Side-chain swaps in a minibinder against a Metallosphaera transcriptional regulator-like protein

The site on this transcriptional regulator-like protein from Metallosphaera posed a problem of mixed chemistry. Its helices presented methionine, leucine, proline and tyrosine among glutamates, lysines and an arginine, and a loop at the end of the chain added a tryptophan. A binder had to cover nonpolar surface while leaving the nearby charges with either water or a partner.

The target sequence, which may be one domain of the protein: MERDSRKLIIPCESAMRDVIPAIKAILVDQLVKDGISQSKAAALLGITPAEVSYYLKGKRADGKYKQVLEKDEEFMEMIAQYATRLTDADQINICPICSLARKKLGIMDYTCPYDW

The starting design, a helical minibinder of 82 residues: SHPAAIFAAMKEAHRLISEELRRRQLEISVKELGRLVRATVGRVLRERGIVVTDSELTDASMDVQIKVAMWLMEAREEKARQ

Computed backbone of the complex, before any changes:
């Protein structure tokens, strides 16, 4: 998106504006496809039912990012696993899938704090 | 569970998988990658005597698979430049 001219880099702040909404939109699609109600999908993702409705209608996420990621077999395999784990895990860290998404989208203009 | 020991096993599994993928000329399907990752993570944990739940194995395998997938993208790009 817009190049950040500030000296202080906050990677997640940038991701929240573009990449993470696309990931959430895809996760919403996957949860519903798996038979999870919209209200339960909202609870699992920590968002409101109105937000879930917006994601499903394509009104909340960058459609270009969503379209690229939806066509990537590796990314969608991990999405399927994330959707399954969302229904039975206490907590799931989005940082690994966010890193994969950014790599696939070519958004590598700042260091991701996720490292191991 | 042993978080630090599991993390060390994950790093070793990544190394072993990367070596194996180079032997395969970086060619692997997404489904076979998932199987290779889970098998390798499971094997390293067993060899180190680390007992884990199925959920712990699944979570570790998901993390390793993502890291390997990102590594594989870079490795394939490097090979294409040669």
């Amino acid at each position: 998106m817009e190049r950040d001219s500030r000296k202080l880099i906050i990677p997640c702040e940038s991701a929240m504006r573009d990449v993470i909404p696309a990931i959430k939109a895809i996760l919403v699609d996957q949860l519903v496809k798996d038979g999870i109600s919209q209200s339960k999908a909202a609870a699992l993702l920590g968002i409101t039912p109105a937000e879930v409705s917006y994601y499903l209608k394509g009104k909340r996420a960058d459609g270009k990012y969503k379209q690229v990621l939806e066509k990537d077999e590796e990314f969608m395999e991990m999405i399927a696993q994330y959707a399954t784990r969302l229904t039975d895990a206490d907590q799931i860290n989005i940082c690994p899938i966010c890193s994969l998404a950014r790599k696939k989208l070519g958004i590598m203009d700042y260091t991701c704090p996720y490292d191991w | 569970s042993h978080p630090a020991a599991i993390f060390a096993a994950m790093k070793e599994a990544h190394r072993l998988i990367s070596e194996e993928l180079r032997r395969r000329q970086l060619e692997i399907s997404v489904k076979e990658l998932g199987r290779l990752v889970r098998a390798t993570v499971g094997r390293v944990l067993r060899e180190r005597g680390i007992v884990v739940t199925d959920s712990e194995l699944t979570d570790a395998s998901m993390d390793v698979q993502i890291k390997v997938a990102m590594w594989l993208m870079e490795a394939r790009e490097e090979k294409a430049r040669q």

However plausible, the structures and binding effects described here were all predicted, not measured. Each candidate was made from the incumbent, the best design at that point, and compared with it. Swaps always refer to binder positions.

1. F7Y/L72Y scored far below the starting design. In helix 1, binder F7 had rested against target W116, while L72 in helix 3 had only grazed target E74. The model could not place the candidate with confidence, so there were no new contacts to show which tyrosine was responsible. The starting design remained the incumbent.

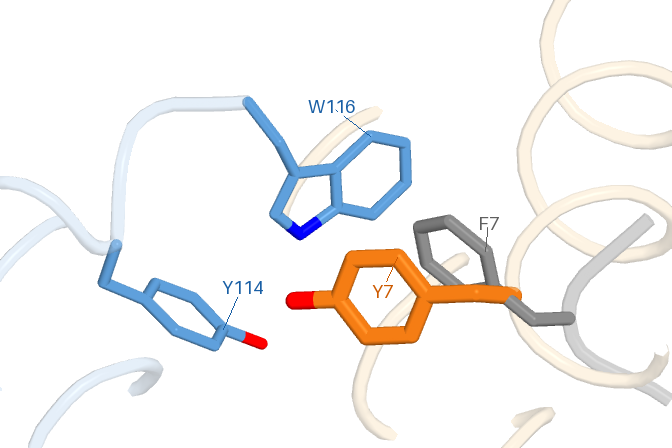
The F7Y swap beside target Y114 and W116, with the old side chain in gray, the new one in orange and target residues in blue. Only one of the repeated predictions is pictured each time, with dashes for its possible hydrogen bonds; the text follows the consensus of the predictions, so the two can differ.

2. M10I left the design about as likely to bind, by the model. The methionine in helix 1 had touched target W116, whereas the shorter, branched isoleucine found no lasting partner, and binder F7 and K11 also lost their contacts with that tryptophan. These helix 1 contacts therefore seemed to contribute little. The swap was not kept.

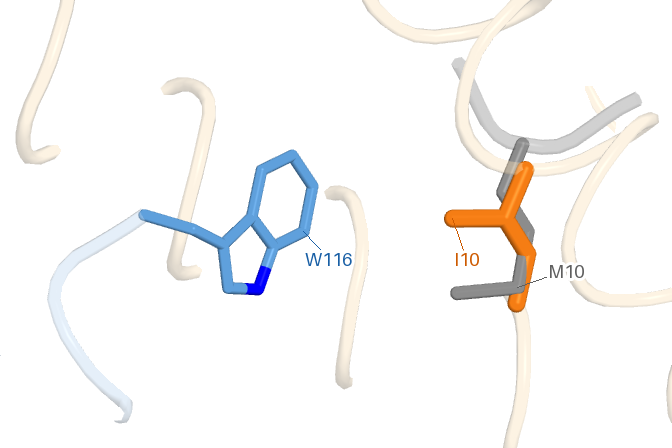
The M10I swap and target W116.

3. With I66F/A69S, the candidate fell far below the incumbent. Binder I66, midway along helix 3, had nestled against target M78, P96 and L100, and binder A69 had lightly brushed target E74 and L100. No reliable arrangement of the complex emerged afterward. A rigid phenyl ring may have crowded the nonpolar patch, but its effect could not be separated from the serine's, and both swaps were dropped.

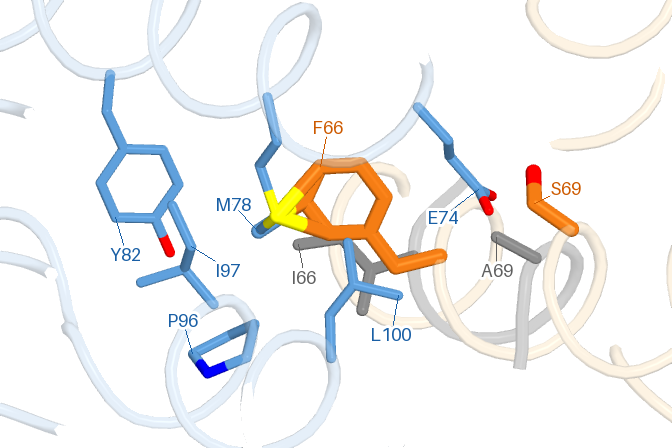
I66F/A69S among target E74, M78, Y82, P96, I97 and L100.

4. K67H scored above the incumbent. The lysine in helix 3 had simply lain against target W116. Histidine kept that contact and added a hydrogen bond, and binder D63 gained its own hydrogen bond to the same residue. A compact, largely neutral polar side chain probably fitted beside the tryptophan better than a long cation did. K67H was carried forward.

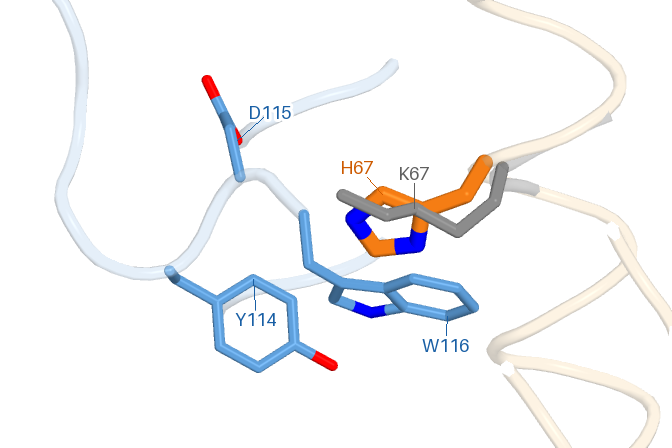
K67H next to target Y114, D115 and W116.

5. E74D made the design much more likely to bind, by the model. Binder E74, late in helix 3, had both leaned on target K103 and formed a salt bridge with it, and aspartate retained only the bridge. The shorter acid may have held the charge pair at less cost in flexibility, though the contacts did not explain so large a gain. The incumbent now carried K67H/E74D.

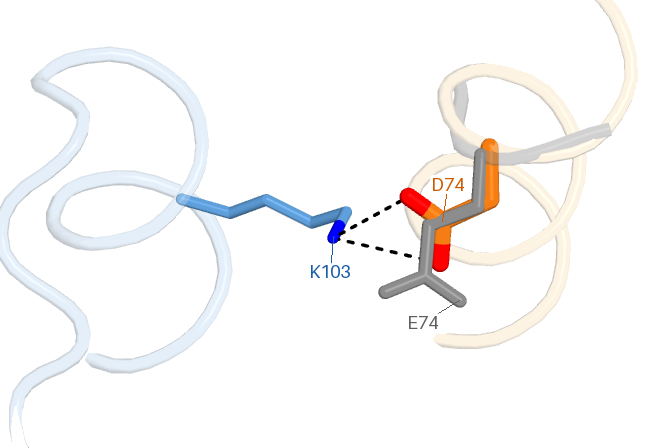
The binder's E74D swap opposite target K103.

6. M62E scored far below the incumbent and was discarded. This helix 3 methionine had stretched across target M78, Q81, Y82 and R85, and with glutamate there the model found no convincing placement for the binder. Despite the nearby arginine, burying a carboxylate against methionine and tyrosine probably cost too much in lost hydration.

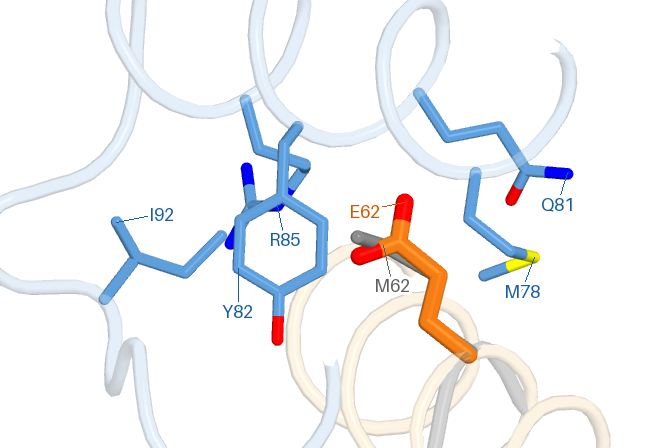
M62E, laid onto the earlier design's pose, with target M78, Q81, Y82, R85 and I92.

7. The S55W/M73E candidate was less likely to bind, by the model. Binder S55, early in helix 3, had scarcely reached target R85, and tryptophan spread over both R85 and D88. Farther along, binder M73 had lain along target K103 and K104, and glutamate traded that packing for a salt bridge with K104. The new contacts evidently did not pay for the changes, but neither swap was isolated, and neither was kept.

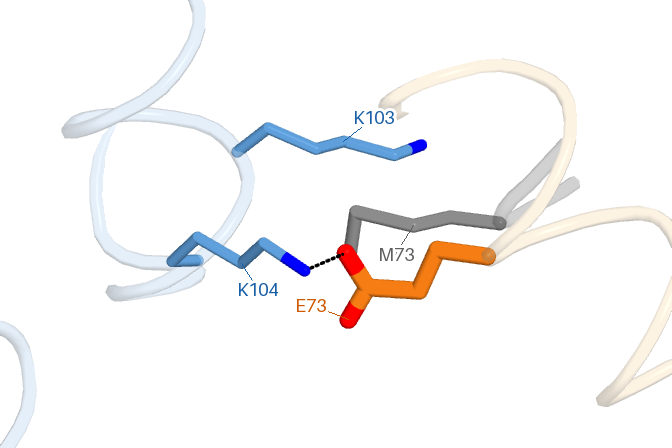
M73E facing target K103 and K104.

8. H67L/M70F, both in helix 3, came in far below the incumbent. Leucine touched target P96, Y114 and W116 but gave up histidine's hydrogen bond. Phenylalanine kept methionine's contacts with target S99, L100 and K103 and added M108, D115 and W116. Although other contacts appeared too, binder V30 in helix 2 came away from target E73, E74 and E77. The pair may have tilted the binder toward the target's terminal loop, and it was rejected.

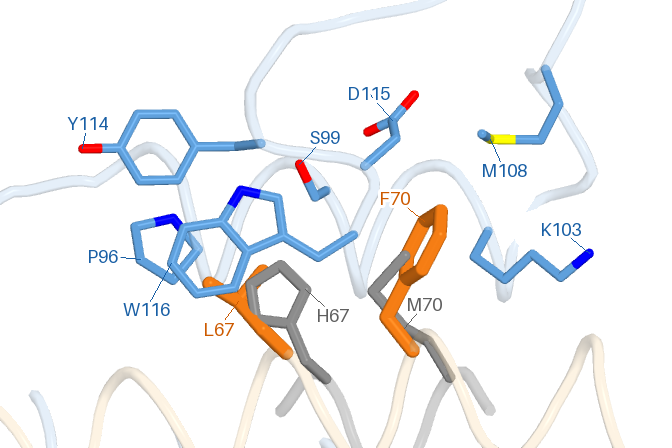
H67L/M70F with target P96, S99, K103, M108, Y114, D115 and W116.

9. By the model, M62W was much less likely to bind. Tryptophan still met target Q81, Y82 and R85 and reached I92, but it lost methionine's contact with target M78. Binder D63 also let go of target W116, although binder H67 gained a hydrogen bond to that residue's backbone. The indole was probably too bulky to sit where methionine had, and M62 stayed.

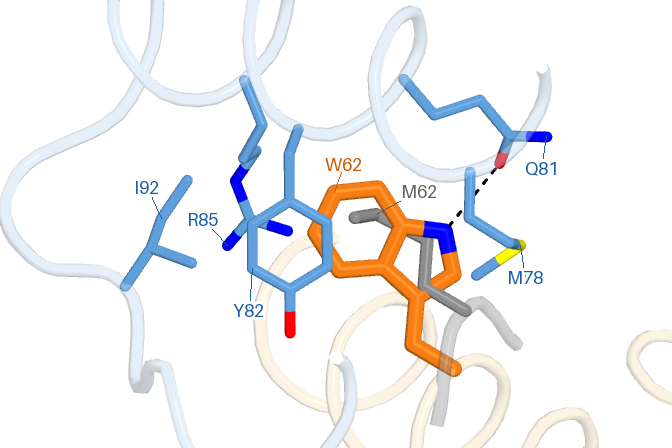
M62W against target M78, Q81, Y82, R85 and I92.

10. D63L/A69L, in helix 3, scored level with the incumbent. Binder L63 touched target P96 and W116 as aspartate had, without the hydrogen bond, and L69 extended alanine's contact with target E74 to M78 and L100. Binder Q65 gained a hydrogen bond to target Q81, and binder R76 a salt bridge with target E74. The gains and the loss may have cancelled, or each may have mattered little. The incumbent was unchanged.

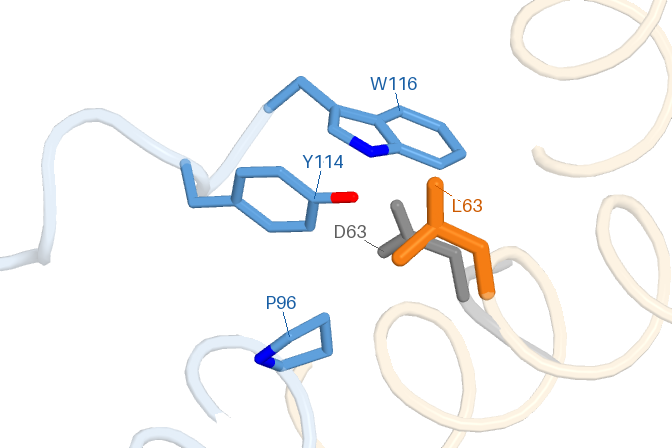
D63L near target P96, Y114 and W116.

11. D59Y put the candidate far below the incumbent. The aspartate in helix 3 had formed a salt bridge with target R85. Tyrosine instead lay against target R85, D90 and I92, with hydrogen bonds to D90 and the backbone of Q91. This broader footprint apparently could not replace a negative charge opposite the arginine, so D59 was retained.

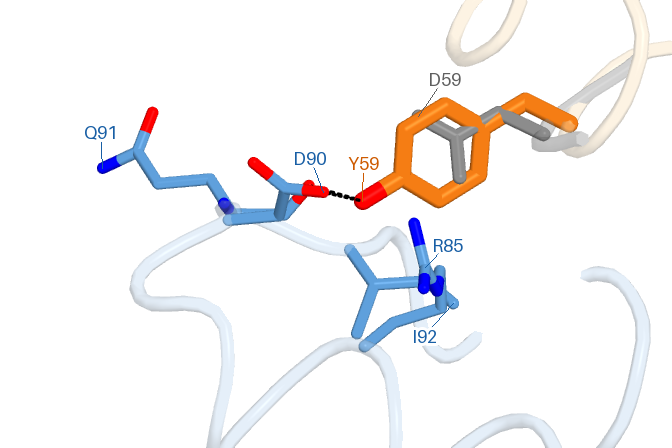
D59Y with target R85, D90, Q91 and I92.

12. F7R was neither more nor less likely to bind, by the model. Where phenylalanine had packed against target W116, arginine hardly met it. The aromatic contact from helix 1 thus looked dispensable, but the swap offered no advantage and was set aside.

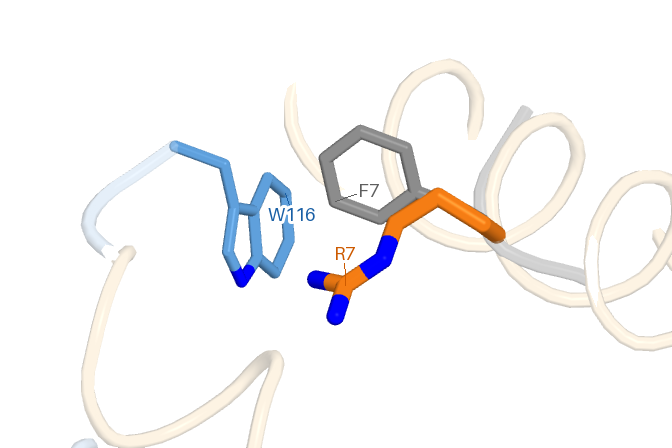
F7R alongside target W116.

13. V30P/A69T scored above the incumbent. Proline in helix 2 covered target E73, E74 and E77 just as valine had, while threonine in helix 3 added target L100 to alanine's contact with E74. The links from binder Q65 to target Q81 and from binder R76 to target E74 formed again, though in candidate 10 they had come with no net gain. Proline may have stiffened the backbone, or threonine filled a small gap, but neither could be credited alone. Both joined the incumbent.

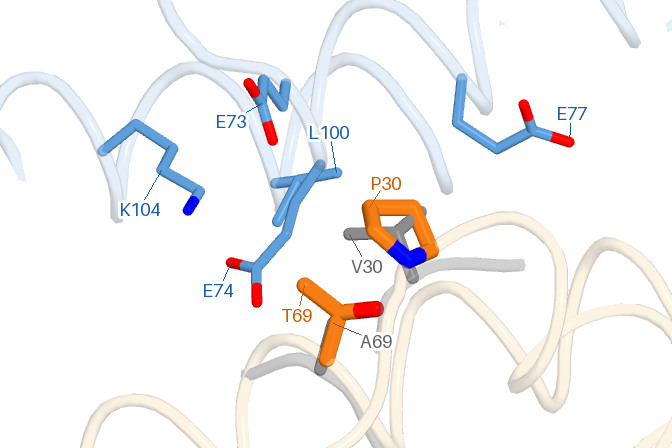
V30P/A69T with target E73, E74, E77, L100 and K104.

14. M73Q scored about the same as the new incumbent and was not adopted. Methionine had contacted target K103 and K104, and glutamine kept only K103. A neutral side chain of similar length seemed sufficient beside these flexible lysines.

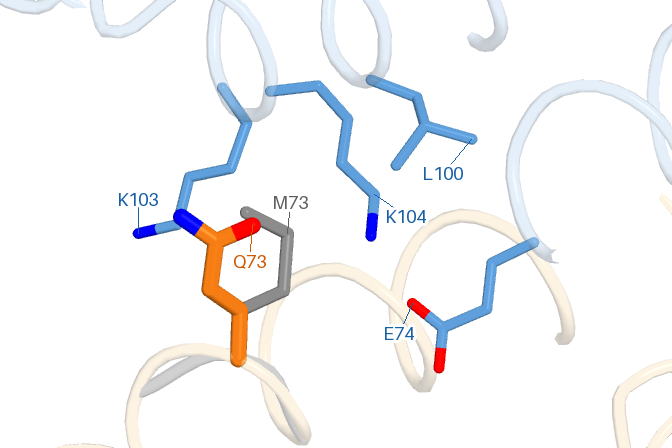
M73Q amid target E74, L100, K103 and K104.

15. After F7M/H67Q, the design was about equally likely to bind, by the model. Both new side chains still touched target W116, but histidine's hydrogen bond disappeared, as did binder D63's bond and packing there. Binder I66 gained a contact with target Y82. The result suggested that histidine's earlier advantage over lysine owed more to size or neutrality than to those hydrogen bonds. Neither swap was carried forward.

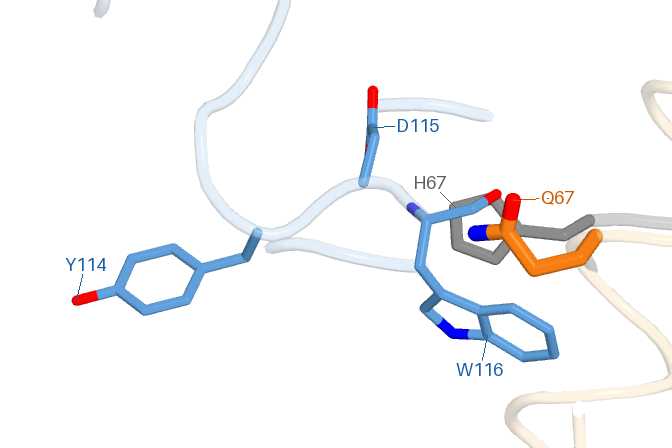
H67Q beside target Y114, D115 and W116.

16. M62I roughly tied with the incumbent. Isoleucine preserved methionine's contacts with target M78, Q81, Y82 and R85. Taken with the glutamate and tryptophan candidates, this pointed to a preference for a medium-sized nonpolar side chain, with no special need for sulfur. The incumbent kept M62.

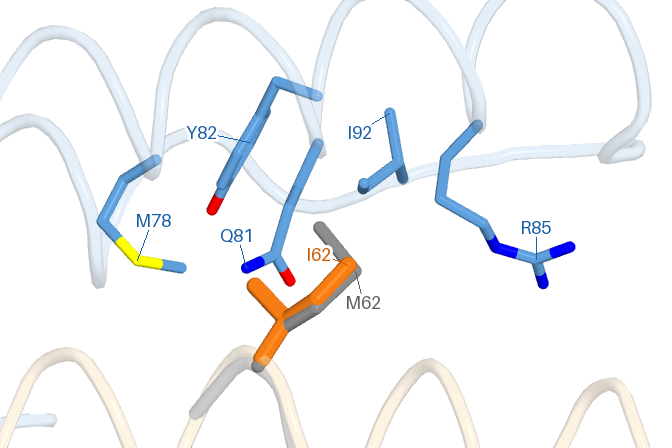
M62I across from target M78, Q81, Y82, R85 and I92.

17. F7K scored on a par with the incumbent and was left out. Lysine only skimmed target W116, on which phenylalanine had rested, and binder I66 picked up target Y82. As with arginine, the position appeared to tolerate a flexible, charged side chain.

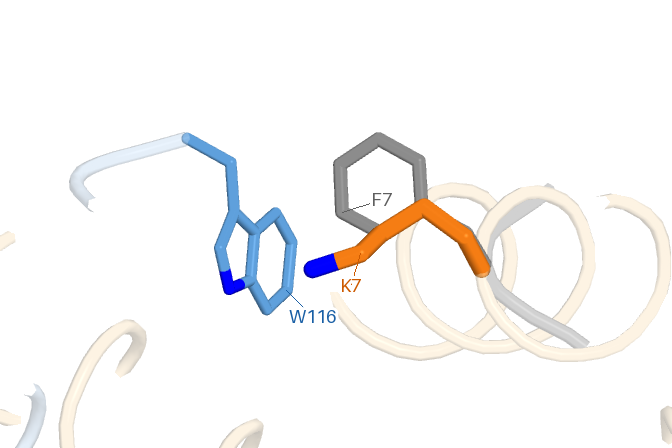
F7K near target W116.

18. Q65N left the candidate far less likely to bind, by the model. Glutamine in helix 3 had touched target M78 and hydrogen-bonded to target Q81, and asparagine, one methylene shorter, kept only the M78 contact. Binder P30 and K31 also lost their hold on target E77, and binder M62 left target M78. Glutamine's reach probably helped seat both helices, and Q65 stayed.

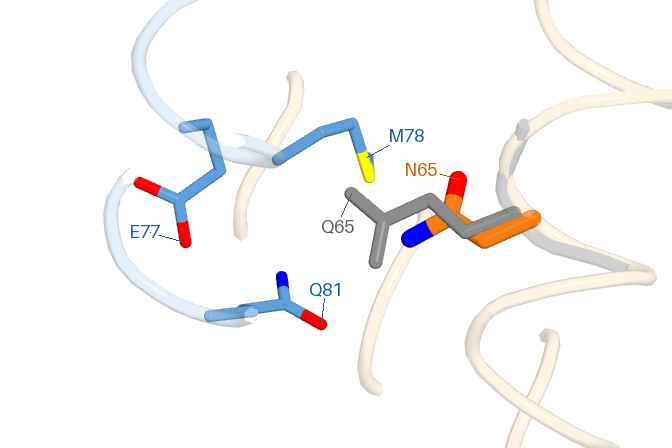
Q65N with target E77, M78 and Q81.

19. I66K scored below the incumbent and was not kept. Isoleucine had covered target M78, P96, I97 and L100. Lysine retained only P96 of these, forming a hydrogen bond to target S99 and a salt bridge with target D115 instead. Binder M62 lost target M78, and binder M70 lost target S99. The new polar pairs apparently did not make up for uncovering the nonpolar patch.

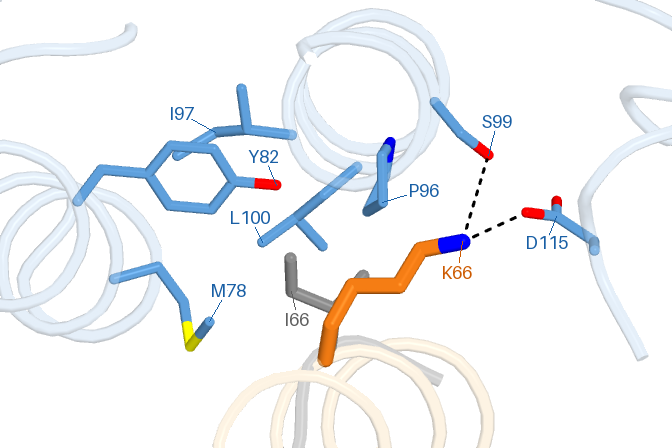
I66K among target M78, Y82, P96, I97, S99, L100 and D115.

The best design overall was candidate 13, which carried V30P/K67H/A69T/E74D. It scored far above the starting design, and its interface was predicted with confidence.

Its sequence: SHPAAIFAAMKEAHRLISEELRRRQLEISPKELGRLVRATVGRVLRERGIVVTDSELTDASMDVQIHVTMWLMDAREEKARQ

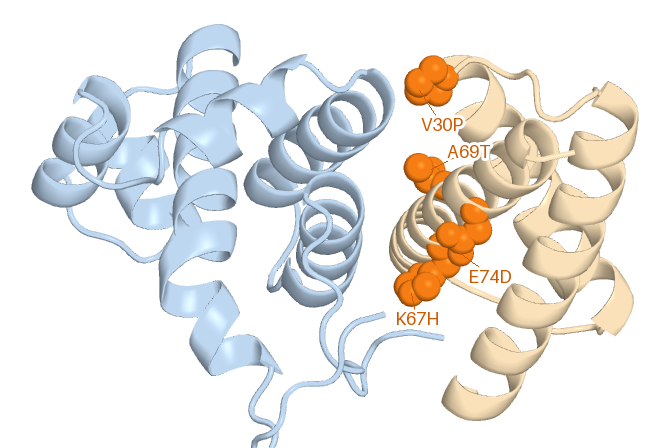
The whole final complex, with the target in pale blue, the binder in pale orange and the side chains that differ from the start as orange spheres.

The predictions favored an interface carried mainly by binder helix 3, with medium-sized nonpolar side chains at its center. That meant methionine or isoleucine at position 62 against target M78 and Y82, and isoleucine at 66 against target M78, P96, I97 and L100. Binder M70 continued this surface toward target K103, though it was never changed alone. Around the center, the model preferred polar groups of particular lengths: aspartate at 59 for target R85, glutamine over asparagine at 65 for target Q81, and aspartate over glutamate at 74 for target K103.

Beside target W116, histidine was favored over lysine at binder position 67, and glutamine was accepted in a paired swap. Proline at 30 and threonine at 69 were favored together next to the target's glutamates. Binder positions 7 and 10 were forgiving despite touching target W116, and position 73 accepted glutamine.

The predictions argued against glutamate or tryptophan at 62, lysine at 66, a shorter amide at 65 and tyrosine in place of the acid at 59. Aromatic swaps at 55, 66, 70 and 72 appeared only in pairs that scored lower, so they remained suspect without individual proof. Several poorer candidates reached additional target residues, and the modelled preference lay with side chains whose size and charge fitted the patch directly opposite them.